User: A methionine sits among glutamates on a helix of my target, an HTH HARE-type domain-containing protein. How does my nanobody meet that surface?

Target sequence: MPKSPEPDKQSSKVTERINATALELLEKHPEGLRWSELTSMIMESNPTFHPKTVNGCIWKLINRYSDRVYKPSKGLFKLLKYK

Starting nanobody: EVQVVESGGGLVQPGGSLRLSCAASGFTSSFSSIALGWYRQAPGNQHERVAIILGNGGTNYPDSVKGRFTISRDNAKNTGYLQMNSLKSEDTAVYYCAADDVKSKFNRYWGQGTQVTVSS

Predicted starting complex, target first:
Amino acid sequence: MPKSPEPDKQSSKVTERINATALELLEKHPEGLRWSELTSMIMESNPTFHPKTVNGCIWKLINRYSDRVYKPSKGLFKLLKYK
Amino acid sequence: EVQVVESGGGLVQPGGSLRLSCAASGFTSSFSSIALGWYRQAPGNQHERVAIILGNGGTNYPDSVKGRFTISRDNAKNTGYLQMNSLKSEDTAVYYCAADDVKSKFNRYWGQGTQVTVSS
């Protein structure tokens, strides 16, 4: 069976930067942001981010940051502190 | 210095229309990397976003205004617009334009607001 390569340090740093950007955007948007708004703003802020990587990070956002982020309705992301 | 200035508010009868303008200037980033949003606040309520237009032209609206409000932008004039049709008394509020500079740490700049009053 093929071994999955560990993410290199650069790949891990990209994921961390995308997640930090998503959280910063949600901080600045107390009303929340929809999936398309969040992903588009992240990719526009740094065009070197691959769309698949951004989408993957946002897909995992609720599970990874369940203590800070929730979805008050379908497709809408918001910080719990603004609930 | 960054400036965001709204205009076009006023008094209108139910069923009427208004067009709000949002002139945004002084950004170090290209206007095409600025996201524009319209927000409204009635007394005693939190801000409600009623429209957003992204740098790529994508738009979103809440159900309360969908089909009645249209956001647009003219990048050559550094200006955004909110066309409000079929206005109702519950649309009465101060309307604010917000500009998000996506390339400058998402700094957000607010205008001073323009009053929209929908009354018989």
């Amino acid at each position: 069976m093929p071994k999955s390569p560990e993410p290199d340090k650069q790949s891990s740093k990209v994921t961390e930067r995308i997640n930090a950007t998503a959280l910063e955007l949600l901080e600045k948007h107390p009303e929340g942001l929809r999936w398309s708004e969040l992903t588009s703003m992240i990719m526009e802020s740094n065009p070197t981010f691959h769309p698949k990587t951004v989408n993957g990070c946002i897909w995992k956002l609720i599970n990874r940051y369940s203590d800070r982020v929730y979805k008050p309705s379908k497709g809408l992301f918001k910080l719990l502190k603004y609930k | 210095e960054v400036q965001v200035v709204e205009s076009g508010g006023g008094l209108v009868q139910p069923g009427g229309s208004l067009r709000l303008s949002c002139a945004a200037s002084g950004f170090t980033s290209s206007f095409s990397s600025i996201a524009l949003g319209w927000y409204r606040q009635a007394p005693g309520n939190q801000h409600e976003r009623v429209a957003i237009i992204l740098g790529n032209g994508g738009t979103n609206y809440p159900d309360s205004v969908k089909g009645r409000f249209t956001i647009s932008r003219d990048n050559a004039k550094n200006t955004g617009y909110l066309q409000m049709n079929s206005l109702k008394s519950e649309d009465t509020a101060v309307y604010y334009c917000a500009a998000d500079d996506v390339k400058s740490k998402f700094n957000r700049y607010w205008g001073q607001g323009t009053q929209v009053t929908v009354s018989s």

Model: All structures and binding outcomes here are computed, not measured. That methionine, Met41, lies against the binder's Leu54 in CDR2 and Val102 in CDR3, while framework residues Tyr39 and Arg49 reach the target's Glu31 and Glu37. This design is the current lead, and each mutant alters whichever nanobody leads at the time.

User: Take isoleucine 52 to lysine with valine 102 to histidine. Ile52 touches target Glu37, and Val102 touches Met41, Glu44 and Ser45. Which binds more tightly, mutant or lead?

Model: The lead, by a wide predicted margin. The mutant has no reliable pose, so contacts cannot show which mutation is responsible.

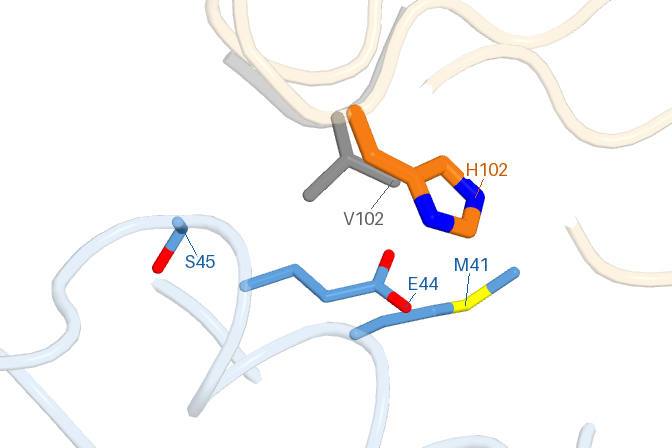
Valine 102 to histidine near Met41, Glu44 and Ser45, with the old side chain gray, the new one orange and target residues blue. Throughout, dashed lines are the polar contacts of just the one model drawn; some don't hold up in repeat predictions, and the text doesn't count them.

User: True or false: valine 102 to proline, at that same patch, loosens binding.

Model: True, predicted binding is far weaker. No convincing complex emerges; proline may bend CDR3 away from the shape that seats valine.

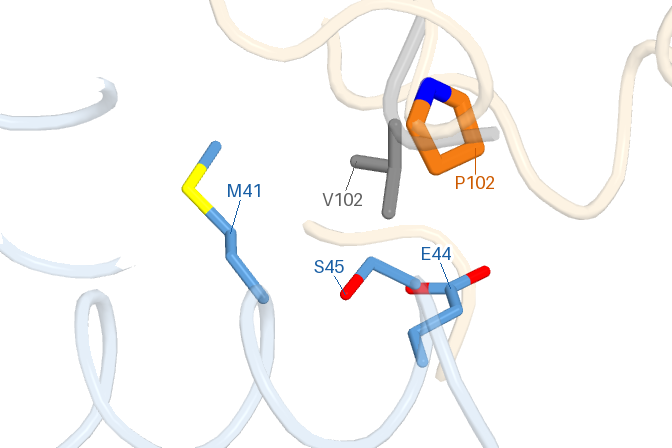
Valine 102 to proline, laid onto the earlier pose, near target Met41, Glu44 and Ser45.

User: Binder Arg108 hydrogen-bonds to target His29 and the Lys28 backbone, and forms a salt bridge with Glu31. Is arginine 108 to glutamine likely to strengthen binding?

Model: No, it is predicted to weaken it. The pose is uncertain, but shorter, uncharged glutamine probably cannot sustain that network.

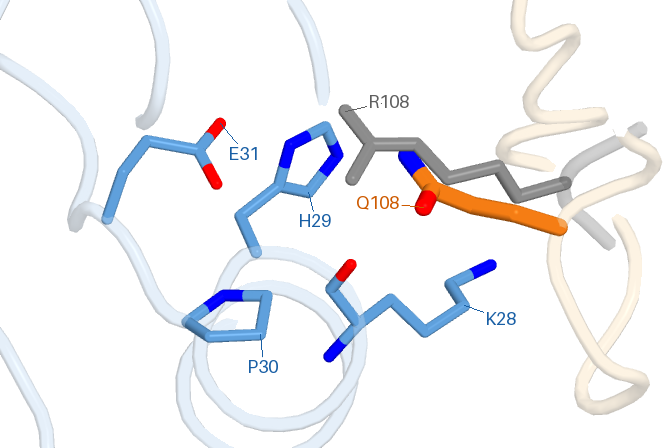
Arginine 108 to glutamine near target Lys28, His29 and Glu31.

User: Summarise the effect of isoleucine 52 to arginine, beside target Glu37, with phenylalanine 106 to arginine. Phe106, in CDR3, covers target Thr21, Glu24, Leu25 and Ser45.

Model: Greatly reduced predicted binding, with no dependable pose. A charge may suit the greasy surface at Leu25 poorly, though either arginine could be responsible.

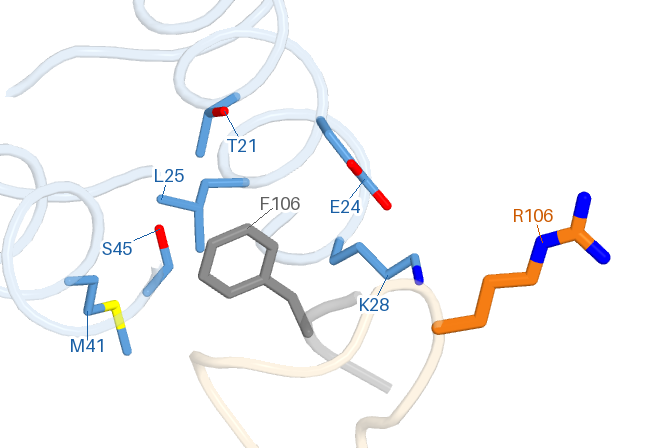
Phenylalanine 106 to arginine, laid onto the earlier pose, near target Thr21, Glu24, Leu25 and Ser45.

User: Ala35, in CDR1, only grazes target Met41. Compare alanine 35 to proline with the current lead: which binds more tightly?

Model: The mutant, by a large predicted margin, and it becomes the current lead. Pro35 rests against Met41, binder Leu54 shifts from Met41 to Ser40, and binder Arg108 trades its His29 hydrogen bond for packing against Lys28. The ring plausibly gives methionine a nonpolar partner while stiffening CDR1.

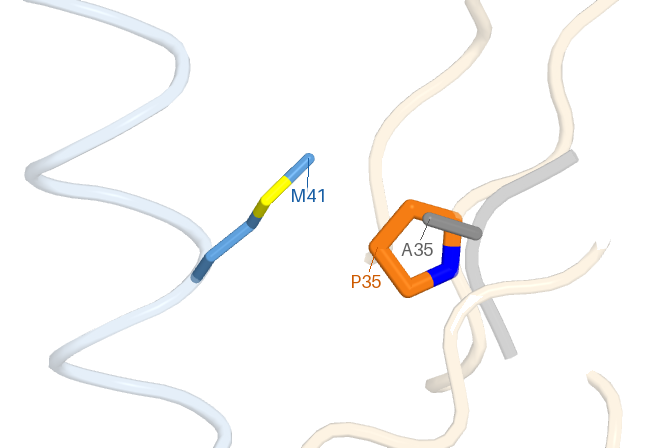
Alanine 35 to proline near target Met41.

User: True or false: phenylalanine 106 to asparagine, over the target's Leu25 patch, weakens binding.

Model: True, and the predicted loss is large. Asn106 hydrogen-bonds to target Glu24 and still meets Leu25, but leaves Thr21 and Ser45. A polar bond apparently cannot replace the nonpolar coverage.

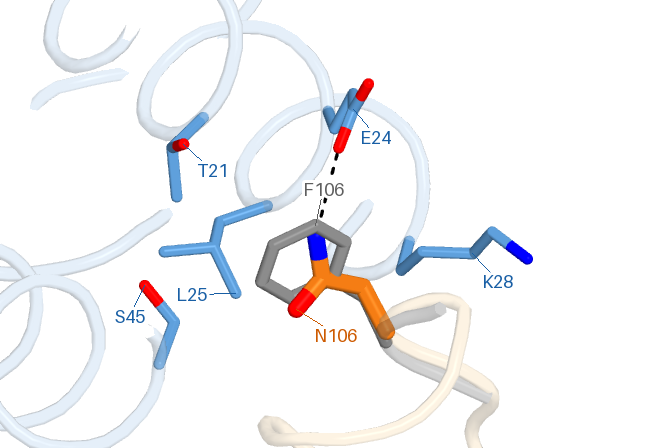
Phenylalanine 106 to asparagine near target Thr21, Glu24, Leu25 and Ser45.

User: At the same patch, is phenylalanine 106 to leucine likely to help, together with asparagine 107 to aspartate? Asn107 just brushes target Lys28.

Model: No, the pair is predicted to be neutral, so the lead stays. Leu106 keeps target Thr21, Glu24 and Leu25, loses Ser45, and hydrogen-bonds through its backbone to Lys28. Asp107 forms a salt bridge with Lys28. Gains and losses may cancel.

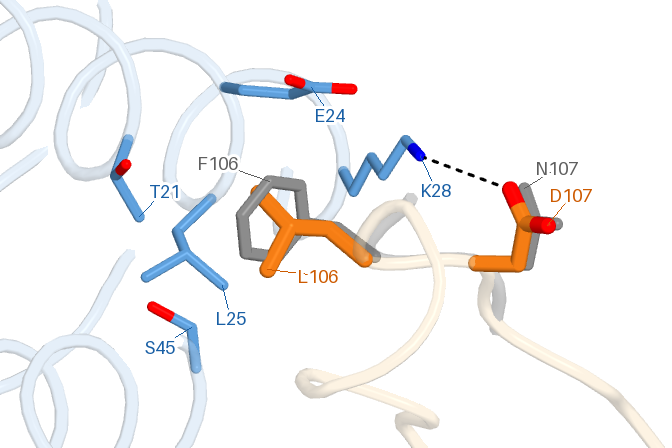
Phenylalanine 106 to leucine and asparagine 107 to aspartate near target Glu24, Leu25 and Lys28.

User: Summarise phenylalanine 106 to leucine paired instead with asparagine 56 to arginine. Asn56, in CDR2, scarcely reaches target Ser40.

Model: Essentially unaltered predicted binding, and the lead stays. Leu106 makes the same contacts again, while Arg56 only skims target Ser40, Met43 and Glu44, probably too loosely for its charge to matter.

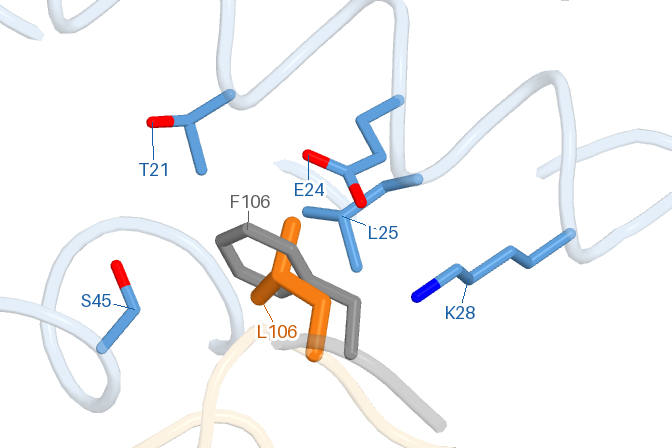
Phenylalanine 106 to leucine near target Thr21, Glu24, Leu25 and Lys28.

User: Binder Leu54 lies against target Glu37 and Ser40, while binder Lys103 grazes Glu44, Ser45 and Pro47. Which binds better, the lead or leucine 54 to glutamine with lysine 103 to glutamine?

Model: The lead is predicted to, by far. The mutant cannot be placed reliably. Losing nonpolar packing could matter, as could losing a positive charge near Glu44.

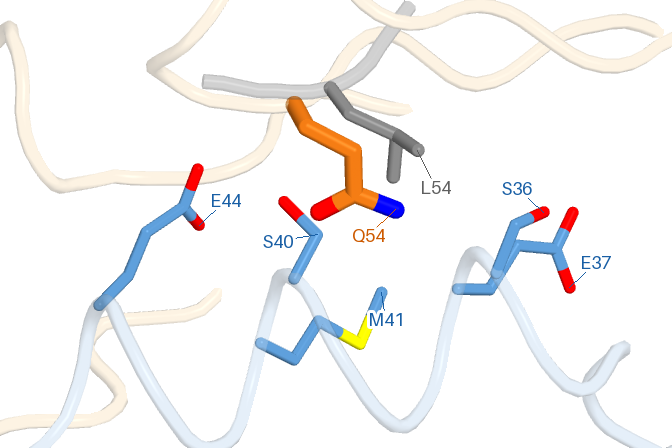
Leucine 54 to glutamine near target Glu37, Ser40 and Met41.

User: Ile52 now only skims target Glu37 and Met41, as Asn107 does Lys28. True or false: isoleucine 52 to valine with asparagine 107 to aspartate weakens binding.

Model: True, according to the prediction. Yet Val52 meets Glu37, Asp107 pairs with Lys28, and binder Asn60 gains a hydrogen bond to target Ser36. The contacts do not explain the loss.

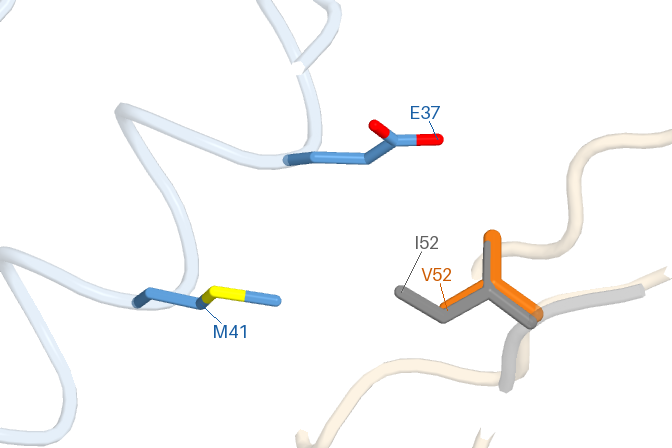
Isoleucine 52 to valine near target Glu37 and Met41.

User: Ser33 in CDR1 touches target Glu44, and Gly55 in CDR2 hardly reaches Ser40. Is serine 33 to tyrosine with glycine 55 to histidine likely to strengthen binding?

Model: No, predicted binding falls sharply. Both rings contact Glu44, His55 hydrogen-bonds to Ser40, and binder Lys103 gains a salt bridge to Glu44. These contacts leave the loss unexplained, though two bulky rings may crowd the helix.

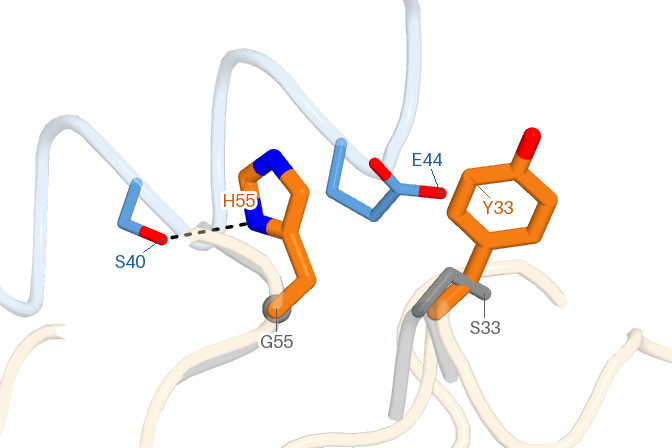
Glycine 55 to histidine and serine 33 to tyrosine near target Ser40 and Glu44.

User: Summarise asparagine 60 to tyrosine with phenylalanine 106 to tyrosine. Asn60, in CDR2, hydrogen-bonds to target Glu37, and Phe106 covers the Leu25 patch.

Model: Much reduced predicted binding, without a trustworthy pose. Tyrosine may be too large at 60, or its hydroxyl unwelcome at 106.

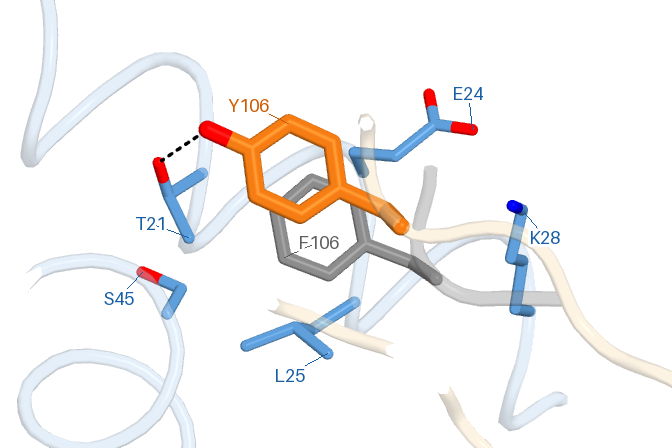
Phenylalanine 106 to tyrosine near target Thr21, Glu24, Leu25 and Ser45.

User: Consider isoleucine 52 to histidine, at the fringe of target Glu37 and Met41, with phenylalanine 106 to leucine over Leu25. Does mutant or lead bind more tightly?

Model: The mutant is predicted to, and both mutations enter the current lead. His52 hydrogen-bonds to target Glu37, and Leu106 again bonds through its backbone to Lys28. Binder Arg49 adds a salt bridge to target Glu31, while binder Leu54 and Asp100 close against Met41. The earlier Leu106 pairs are neutral, which hints at histidine suiting the carboxylate, but no mutant isolates it.

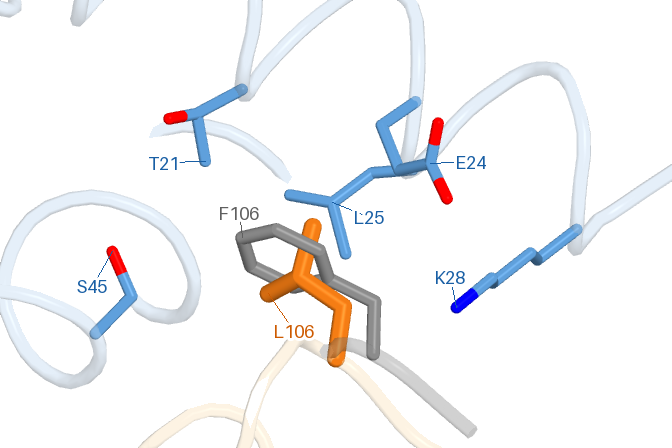
Phenylalanine 106 to leucine near target Thr21, Glu24, Leu25 and Lys28.

User: Arg108 now lies along target Lys28 and His29, bonding to the Lys28 backbone. True or false: arginine 108 to glycine loosens binding.

Model: True, severely so in the prediction, and no clear pose remains. Glycine removes the side chain and may also leave CDR3 too flexible.

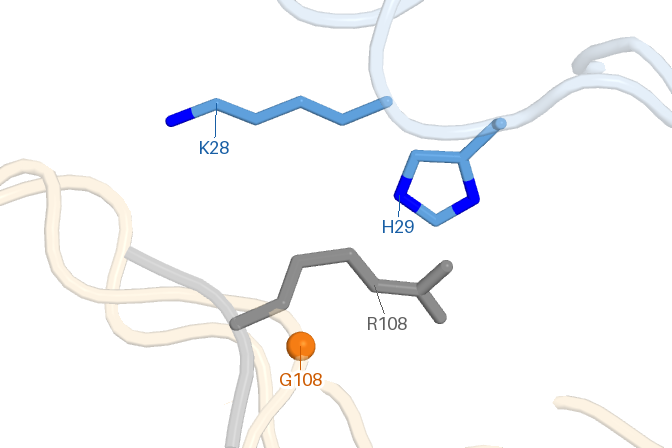
Arginine 108 to glycine, laid onto the earlier pose, near target Lys28 and His29.

User: Leu54 spans target Glu37, Ser40 and Met41. Is leucine 54 to glycine likely to strengthen binding?

Model: No, it is expected to weaken it greatly. Gly54 makes no lasting contact. Binder His52 reaches Met41 but loses its Glu37 hydrogen bond, and binder Lys103 loses a salt bridge to Glu44. Despite new polar contacts elsewhere, leucine's bulk seems necessary to seat CDR2.

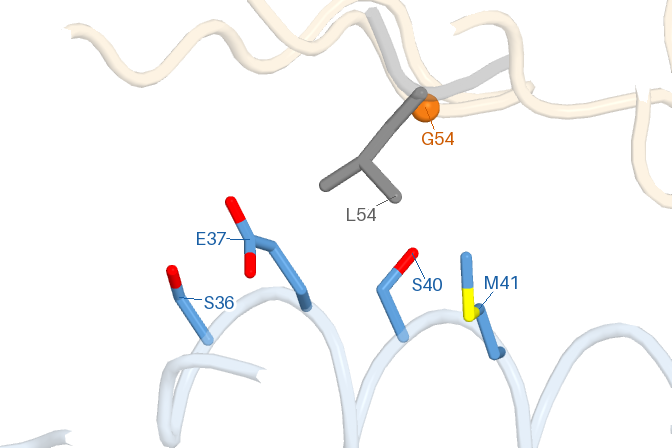
Leucine 54 to glycine near target Glu37, Ser40 and Met41.

User: Summarise glycine 55 to serine with serine 104 to asparagine, in CDR3. Neither old residue holds a steady contact with the target.

Model: Enhanced predicted binding, and both join the current lead. Ser55 touches and hydrogen-bonds to target Glu44, whose backbone gains a bond from binder Lys103. Asn104 still lacks a stable contact, so serine's hydroxyl is the likelier contributor, though the two are not separated.

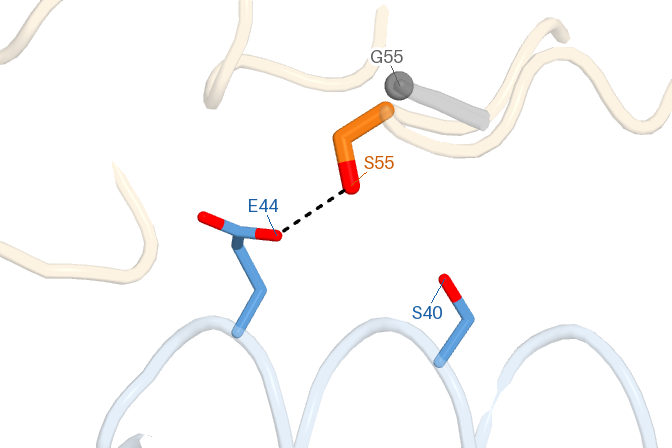
Glycine 55 to serine near target Ser40 and Glu44.

User: Asp100, in CDR3, hydrogen-bonds to target His29 and touches Met41, while binder Asn56 grazes Ser40. Which binds better, the lead or asparagine 56 to tyrosine with aspartate 100 to leucine?

Model: The lead, by a wide computed margin. The mutant's pose is unresolved. Leucine cannot keep the side-chain bond to His29, but the tyrosine may also contribute.

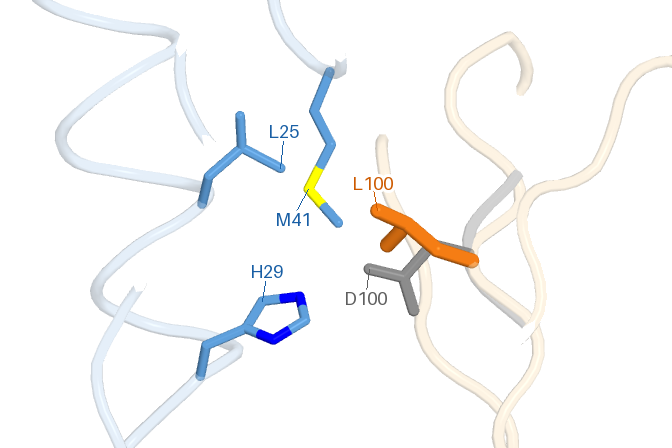
Aspartate 100 to leucine near target Leu25, His29 and Met41.

User: True or false: serine 55 to threonine, where serine bonds to target Glu44, weakens binding.

Model: False; predicted binding is roughly equal, and serine stays. Thr55 keeps the bond, suggesting that either small hydroxyl side chain serves. Binder Ser33 gains a hydrogen bond to Glu44, while Lys103 loses its bond to that residue's backbone.

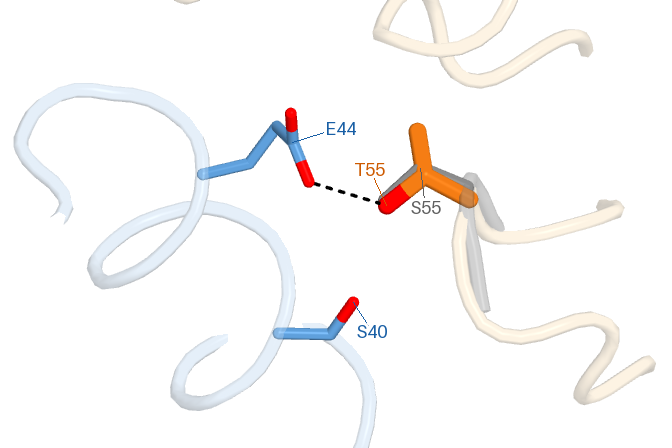
Serine 55 to threonine near target Ser40 and Glu44.

User: Which design ranks best overall?

Model: The current lead, carrying Pro35, His52, Ser55, Asn104 and Leu106. It is predicted to bind far better than the start, with a confidently modelled interface.

Its sequence: EVQVVESGGGLVQPGGSLRLSCAASGFTSSFSSIPLGWYRQAPGNQHERVAHILSNGGTNYPDSVKGRFTISRDNAKNTGYLQMNSLKSEDTAVYYCAADDVKNKLNRYWGQGTQVTVSS

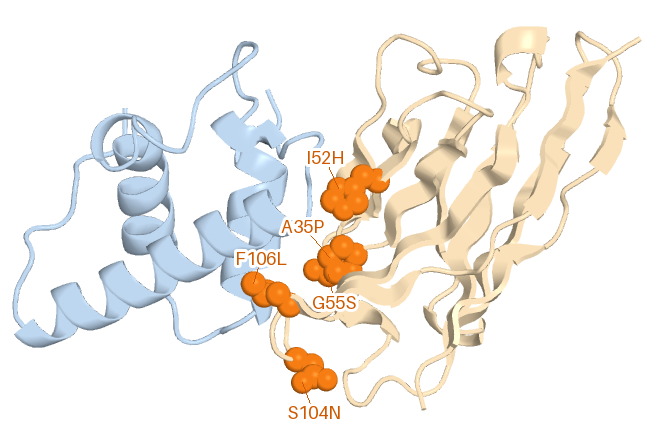
The whole final complex, with the target pale blue, the binder pale orange and side chains that differ from the start as orange spheres.

User: What does this target want from a binder?

Model: The predictions favor nonpolar side chains around target Met41, supplied by Pro35, Leu54 and Val102, and phenylalanine or leucine at binder position 106 over target Leu25. They favor polar partners for the target's glutamates: Tyr39 and Arg49 for Glu31; Arg49, His52 and Asn60 for Glu37; and Lys103 with serine or threonine at 55 for Glu44. Binder Arg108 supplies a long side chain along target Lys28 and His29, with Asp100 also bonding to His29.

In the binder, they argue against glycine at 54, proline at 102, asparagine at 106 and shortening Arg108. Less certainly, because those mutations come in pairs, they also disfavor lysine or arginine at 52 and bulky rings at 33, 55, 56 and 60.